# A minibinder against a Flavobacteriaceae DNA primase

The starting design is a 70-residue, three-helix minibinder that sits against a largely helical surface of DNA primase from Flavobacteriaceae.

Target sequence, possibly a single domain: MKRVIVEYKKLTTDILDLLIEKYPDGYDYTDIISFKNSKGETIKAVEVKTDDTLYLVKISAMLEQTMEDYLEDEDSFEEL

Starting binder: NPYELSKEQIAAFAKIVAHMTESVKKNKGKVNRMLLMFFLLALGMAIKSGQKEPIEMGKKFLELLRKARQ

Structure prediction before any mutation:
């Protein structure tokens, strides 16, 4: 099975459909896998697949933290 | 411009907005956090590049969400 790392800028409507189907309520932390790329960088991702491809959709730890802070502060959320 | 969303990215953004809009209307402001993350990333890029269409879509959704959470 082919493995493809998908960065946010490469997110297509087809991959998005797979994500929504697999995670209709979103992923949680148990869905996140961690691995190292060839440069030794830690990559966090969630998995979706087709018949022949496993997509590793990269998630942003910095944005996750920003979202958690943002959702806890409703006033900040309204400013967007 | 590294922040400019392509036509394909705008289409994905529009689908995200549509899905979250439906969720907000059905579930009293509850949203898929994964989709919210992708939404915020794309909206930030659209704002930095000055792309009016995704910015307007994002603003409309945020207003909808704000009203639903009052």
């Amino acid at each position: 099975m082919k493995r493809v790392i998908v960065e946010y800028k490469k997110l297509t409507t087809d991959i998005l459909d797979l994500l929504i189907e697999k995670y209709p309520d979103g992923y949680d932390y148990t869905d996140i896998i961690s691995f190292k790329n060839s440069k030794g960088e830690t990559i966090k991702a969630v998995e979706v697949k087709t018949d022949d491809t496993l997509y590793l959709v990269k998630i942003s730890a910095m944005l996750e933290q920003t979202m958690e802070d943002y959702l806890e502060d409703e006033d900040s959320f309204e400013e967007l | 411009n590294p922040y400019e969303l392509s036509k394909e990215q705008i289409a994905a953004f529009a689908k995200i907005v549509a899905h979250m809009t439906e969720s907000v209307k059905k579930n009293k402001g509850k949203v898929n956090r994964m989709l919210l993350m992708f939404f915020l990333l794309a909206l930030g890029m659209a704002i930095k590049s000055g792309q009016k269409e995704p910015i307007e879509m994002g603003k409309k959704f945020l207003e909808l969400l704000r009203k639903a959470r009052q």

Binder helix 2 lays M34, L35, M37 and F38 against hydrophobic target side chains. Helix 1 runs beside target L16, D17 and I20, while helix 3 reaches target E74.

All structures and binding changes here are computed by a model, not measured. Each trial makes one or two swaps in the running best and is compared with it. Residues belong to the binder unless marked as the target's.

## Helix 1 and the middle of helix 2

What does K15→G do in helix 1?

Prediction: The swap is very harmful, and the model finds no reliable pose. K15 rests on target L16 and forms a salt bridge with target D17. Glycine can do neither and may also loosen the helix.

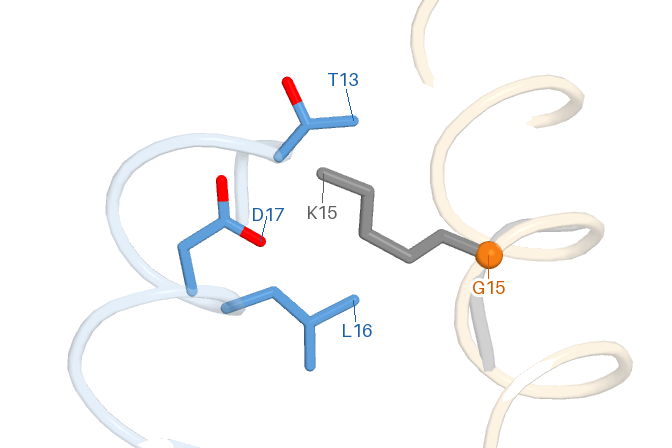
K15→G laid onto the earlier pose near target T13, L16 and D17, with the old side chain gray, the new residue orange and the target's residues blue. Dashes in these pictures mark polar contacts in a single prediction; only those that persist from model to model count as bonds in the text.

How does L41→G fare in helix 2?

Prediction: This variant is far more likely to bind, by the model, and becomes the running best. Leucine contacts target Y8 and L63, whereas glycine only grazes target Y8 and K9. The binder's N-terminus gains backbone hydrogen bonds to target K10, though Q9 and N32 each lose a bond. Leucine may be too bulky here.

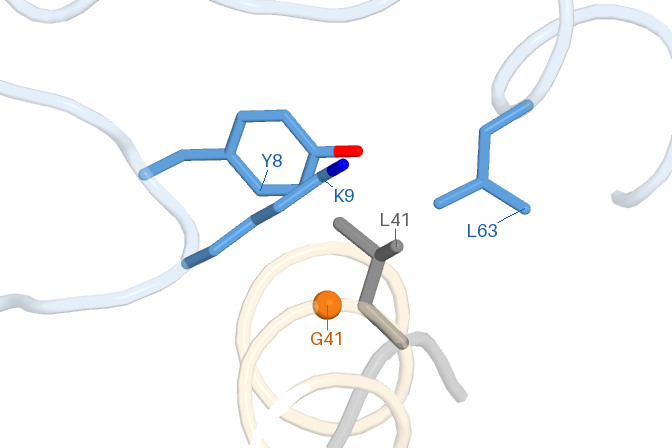
L41→G beside target Y8, K9 and L63.

What follows from I16→L in helix 1?

Prediction: Binding becomes much less likely. Both isomers touch target L16. E4 loses its backbone hydrogen bond to target K10, but the contacts do not explain so large an effect.

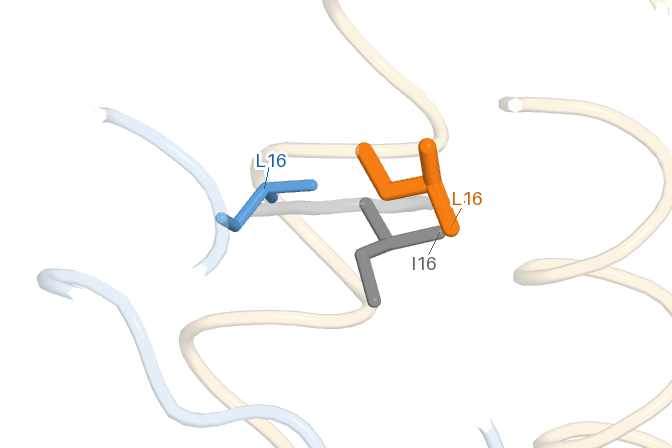
I16→L beside target L16.

What about A42→L in helix 2?

Prediction: The swap is helpful and joins the running best. Alanine only brushes target K9, while leucine reaches target Y8, plausibly covering part of its ring. Q9 and N32 regain their hydrogen bonds as the N-terminus releases target K10.

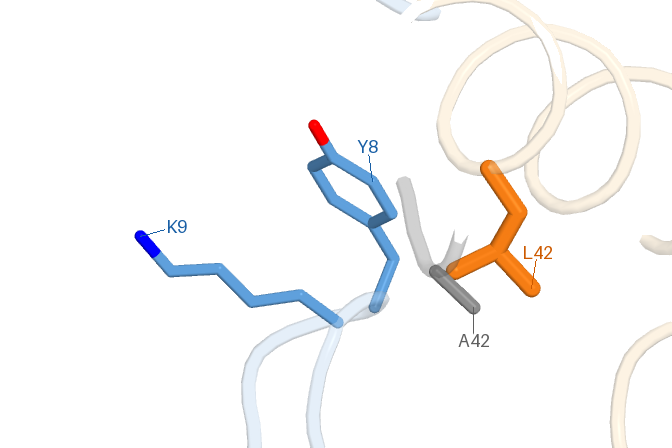
A42→L near target Y8 and K9.

Does K15→R matter in helix 1?

Prediction: It is harmless, leaving the running best unchanged. Arginine, also long and positive, keeps lysine's contacts with target T13 and L16 and its salt bridge to target D17.

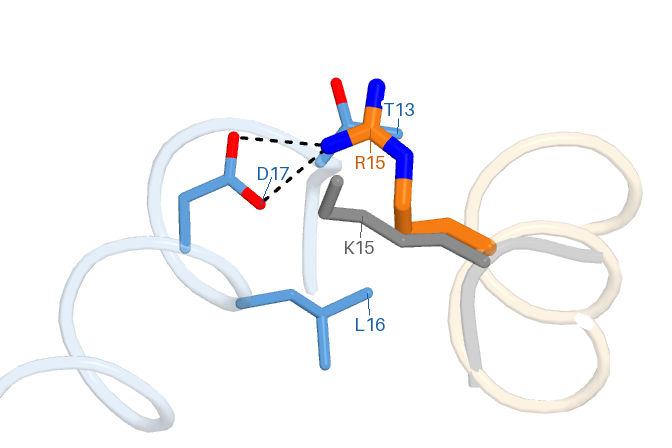
K15→R with target T13, L16 and D17.

## Helix 2, its leading loop and helix 3

How does helix 2 take L35→F?

Prediction: The design is less likely to bind. Leucine meets target I20, and phenylalanine adds target L16 and L19, but R33 loses contact with target L71. The larger ring may disturb how the helix sits.

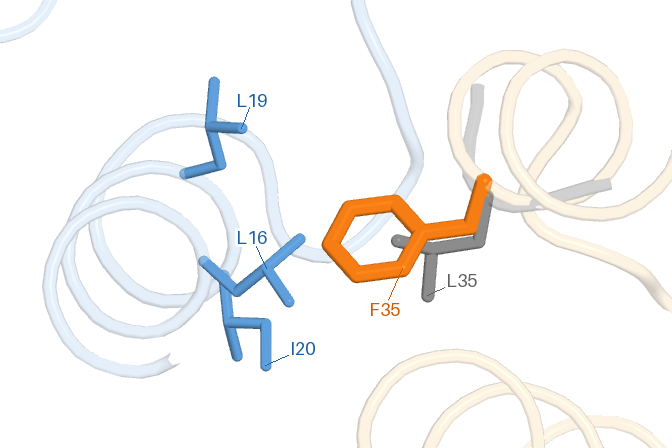
L35→F among target L16, L19 and I20.

What happens with G41→A and L42→D together in helix 2?

Prediction: The pair is very harmful. Alanine presses on target Y8, which glycine only skims, and aspartate keeps leucine's contact with that tyrosine while adding hydrogen bonds. R33 loses its salt bridge to target E68. Crowding at 41 or a partly buried charge at 42 could be responsible.

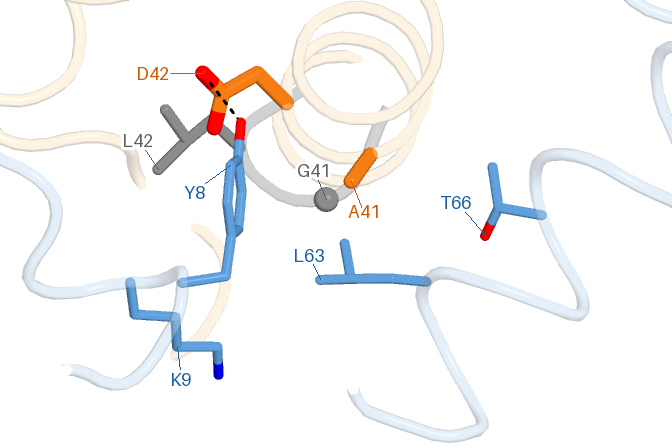
G41→A and L42→D near target Y8, K9, L63 and T66.

And L62→E with R69→M in helix 3?

Prediction: Together they are harmless, but are not carried forward. Position 62 trades packing against target Y70 for a hydrogen bond to it. R69 only brushes target L71 and E74 in this design, so methionine may have little to lose.

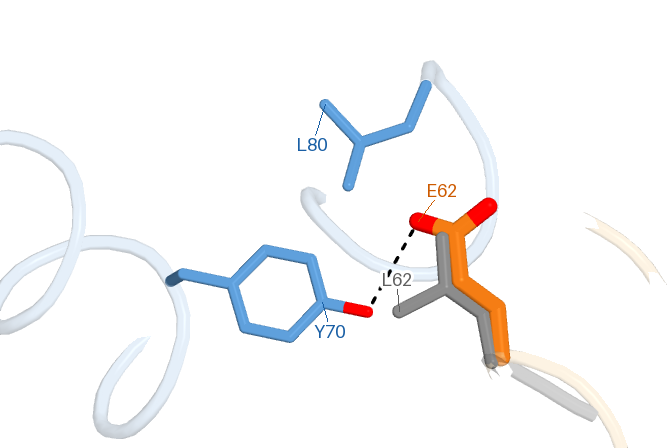
L62→E beside target Y70 and L80.

What does N32→Y do in the loop before helix 2?

Prediction: The variant is far less likely to bind, and the model cannot place it with confidence. Asparagine's small amide hydrogen-bonds to the backbone of target Y23 and P24, a fit that tyrosine probably cannot reproduce.

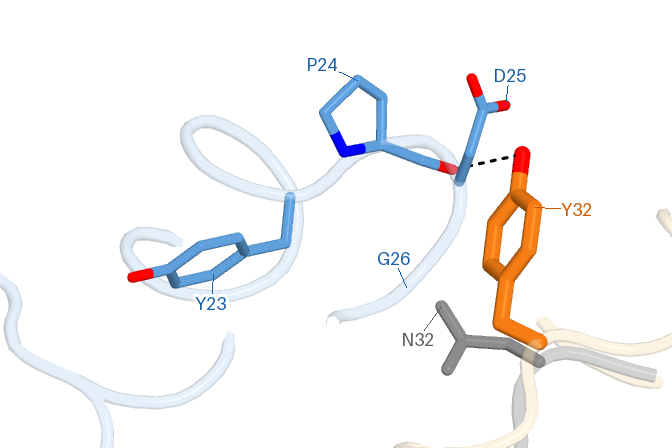
N32→Y near target Y23, P24, D25 and G26.

How does L35→K fare in helix 2?

Prediction: It is strongly harmful, leaving no dependable pose. Leucine lies against target I20, and a charge is presumably costly to bury on that nonpolar surface.

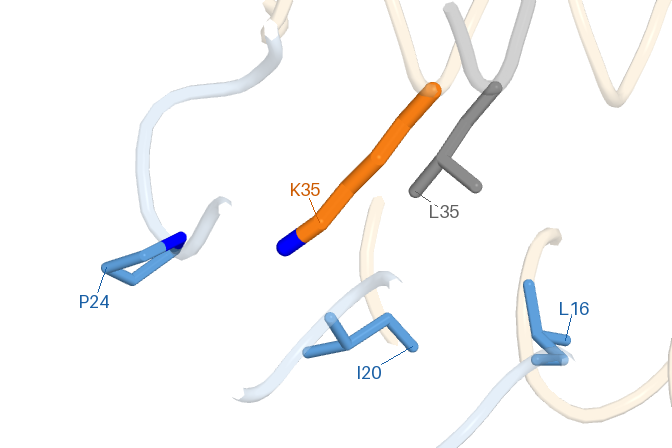
L35→K near target L16, I20 and P24.

## The flanking helices

What comes of I16→M in helix 1 with R66→K in helix 3?

Prediction: The pair is helpful, and both swaps enter the running best. Methionine keeps isoleucine's contact with target L16. Where R66 only grazes target E74, lysine lies against it and forms a salt bridge with target D75. That pairing suits an acidic loop, but neither swap is tested alone.

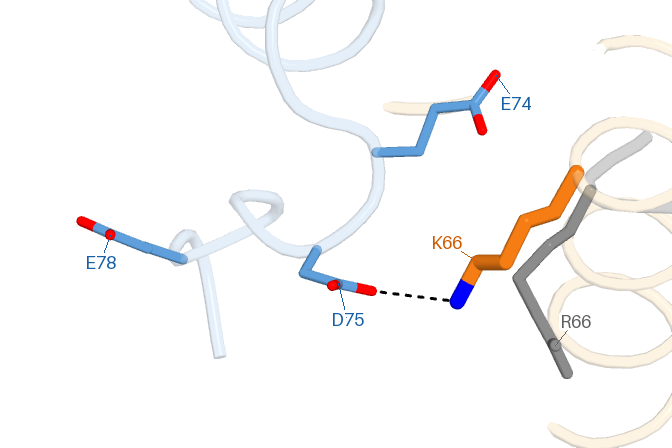
R66→K with target E74, D75 and E78.

What about R69→Y in helix 3?

Prediction: Binding is less likely, by the model. R69 now hydrogen-bonds to the backbone of target L71 and pairs with target E74. Tyrosine merely skims target L71, and K66 loses its salt bridge too. Arginine seems to matter more here than in the methionine trial, when it was scarcely engaged.

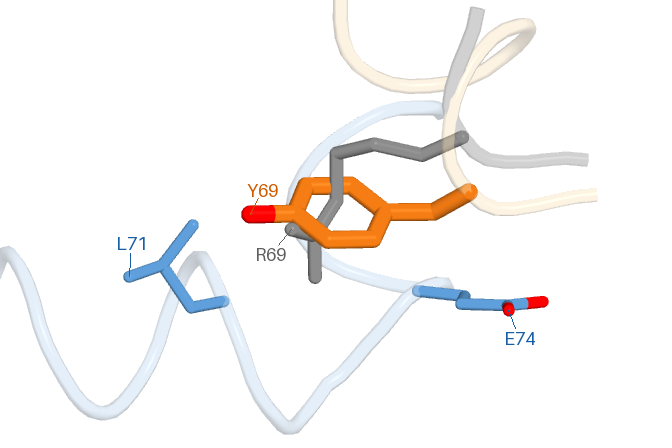
R69→Y beside target L71 and E74.

Does H19→S matter in helix 1?

Prediction: The swap is harmless and is not kept. Serine gives up most of histidine's contact with target I20, while K15 gains packing against target D17. The ring appears dispensable.

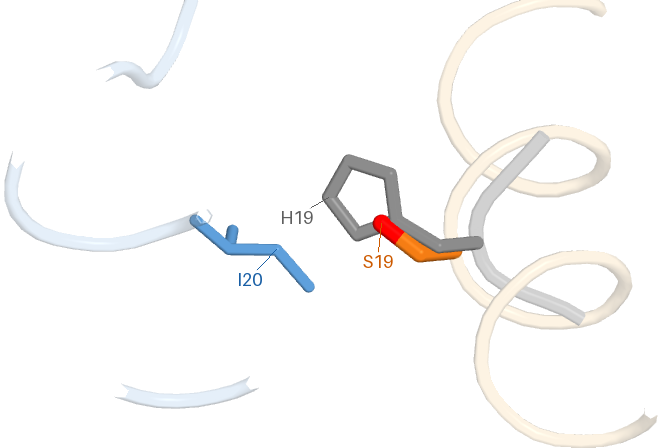
H19→S beside target I20.

## The hydrophobic center and its polar rim

How do N32→F in the loop and L40→Q in helix 2 fare?

Prediction: They make binding far less likely, and the pose moves. Phenylalanine replaces asparagine's hydrogen bonds with packing against target I20 and P24. L40 touches target T66, M67, Y70 and F77, of which glutamine retains only M67. Either loss could contribute.

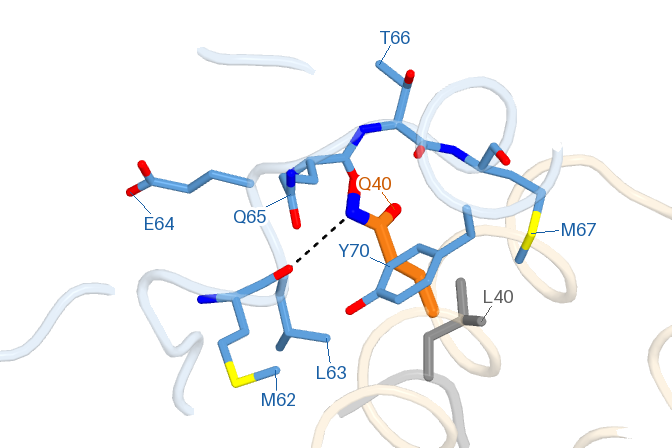
L40→Q, with the old binder laid onto the new pose, near target L63, T66, M67 and Y70.

What does Q9→E do in helix 1?

Prediction: Binding is about as likely as before, so the running best stands. A hydrogen bond to the backbone of target K9 gives way to salt bridges with target K9 and K10. These may only just repay the cost of shedding water.

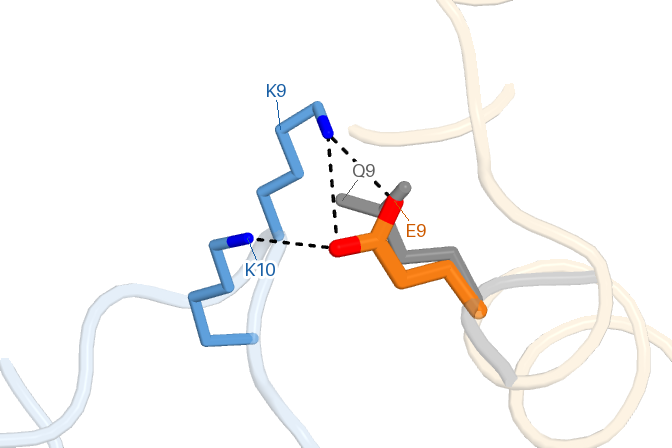
Q9→E with target K9 and K10.

What follows from K15→H in helix 1 with M34→V in helix 2?

Prediction: The combination is very harmful. Histidine reduces the salt bridge with target D17 to a hydrogen bond. Valine touches target V46 instead of methionine's partners, target L19, Y23 and Y27, and N32 exchanges its usual bonds for one to target G26. The two swaps' effects cannot be separated.

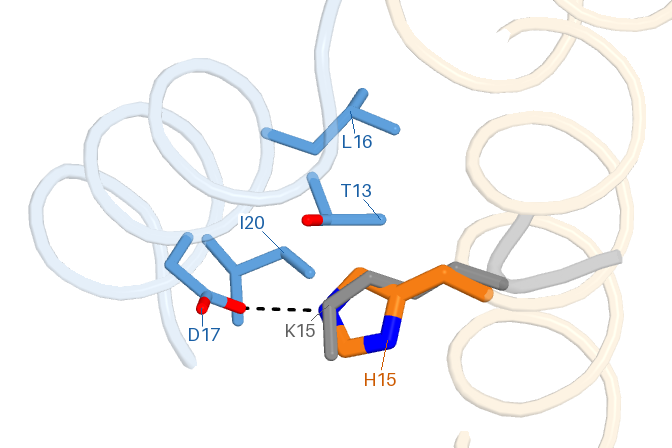
K15→H near target T13, L16, D17 and I20.

And N32→Q in the loop with L35→D in helix 2?

Prediction: This design is much less likely to bind, and no trustworthy pose emerges. Glutamine may be too long to copy asparagine's bonds to target Y23 and P24, while aspartate would put a charge where leucine meets target I20.

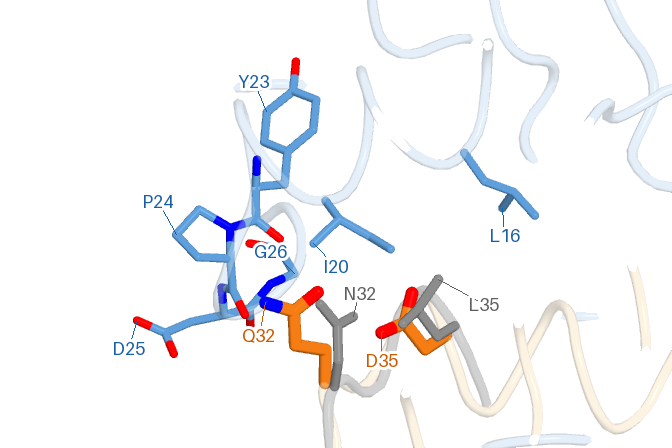
N32→Q and L35→D laid onto the earlier pose near target L16, I20, Y23 and P24.

How does helix 2 take L40→M with M45→R?

Prediction: The pair is harmless, though not adopted. Methionine retains target M67 and Y70 from leucine's partners. Arginine lies along target Y8 and K9 as M45 does, its long stem perhaps offsetting repulsion from that lysine.

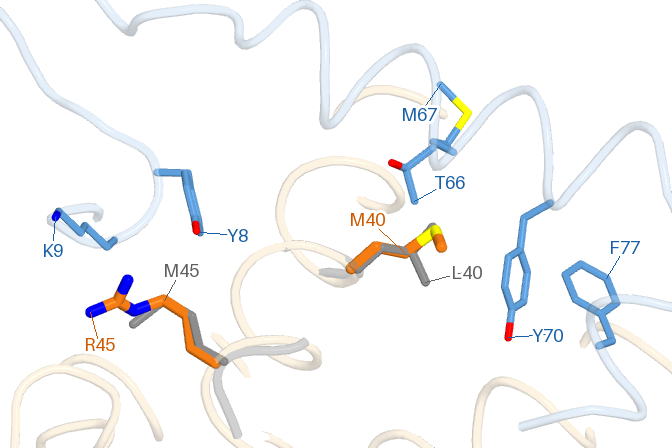
L40→M and M45→R near target Y8, K9, M67 and Y70.

What happens with Y3→E near the N-terminus and R33→P in helix 2?

Prediction: Together they are harmful. Position 3 has no lasting target contact in either form. R33 lies on target M67 and L71 and pairs with target E68, whereas proline touches target G26 instead. That loss is a plausible cause, though it is not isolated.

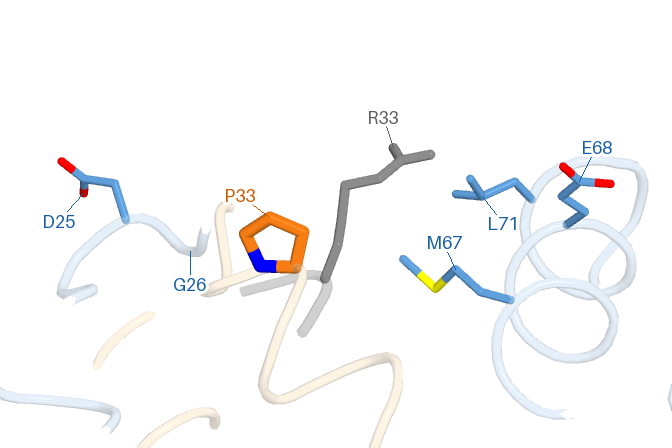
R33→P near target G26, M67, E68 and L71.

## What this target wants

The best design overall carries I16→M, L41→G, A42→L and R66→K. By the model, it is far more likely to bind than the start, and its interface is confidently predicted.

Final binder: NPYELSKEQIAAFAKMVAHMTESVKKNKGKVNRMLLMFFLGLLGMAIKSGQKEPIEMGKKFLELLKKARQ

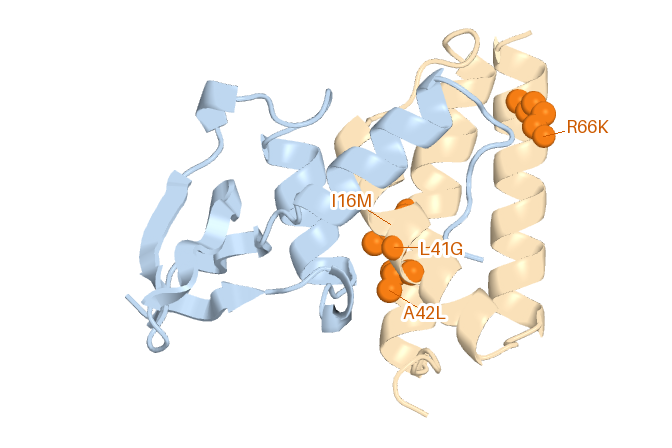
The final complex, with the target pale blue, the binder pale orange and side chains that differ from the start as orange spheres.

The predictions favor a hydrophobic helix 2, with M34, L35, M37, F38 and L40 covering the target's nonpolar surface. Beside target Y8, they favor glycine at 41 and leucine at 42. Position 35 does best with leucine, ahead of a larger ring or a charge.

Around that center, they favor a long positive side chain at 15 for target D17, and asparagine at 32 for the backbone of target Y23 and P24. R33, K66 and R69 meet target E68, D75 and E74, respectively, although K66 shares its predicted benefit with M16. Positions 9 and 19 tolerate the swaps tried, as do 45 and 62 within pairs.

The predictions argue against glycine at 15, leucine at 16 or 41, and tyrosine at 32 or 69. Paired trials also cast suspicion on proline at 33, valine at 34, glutamine at 40 and aspartate at 42.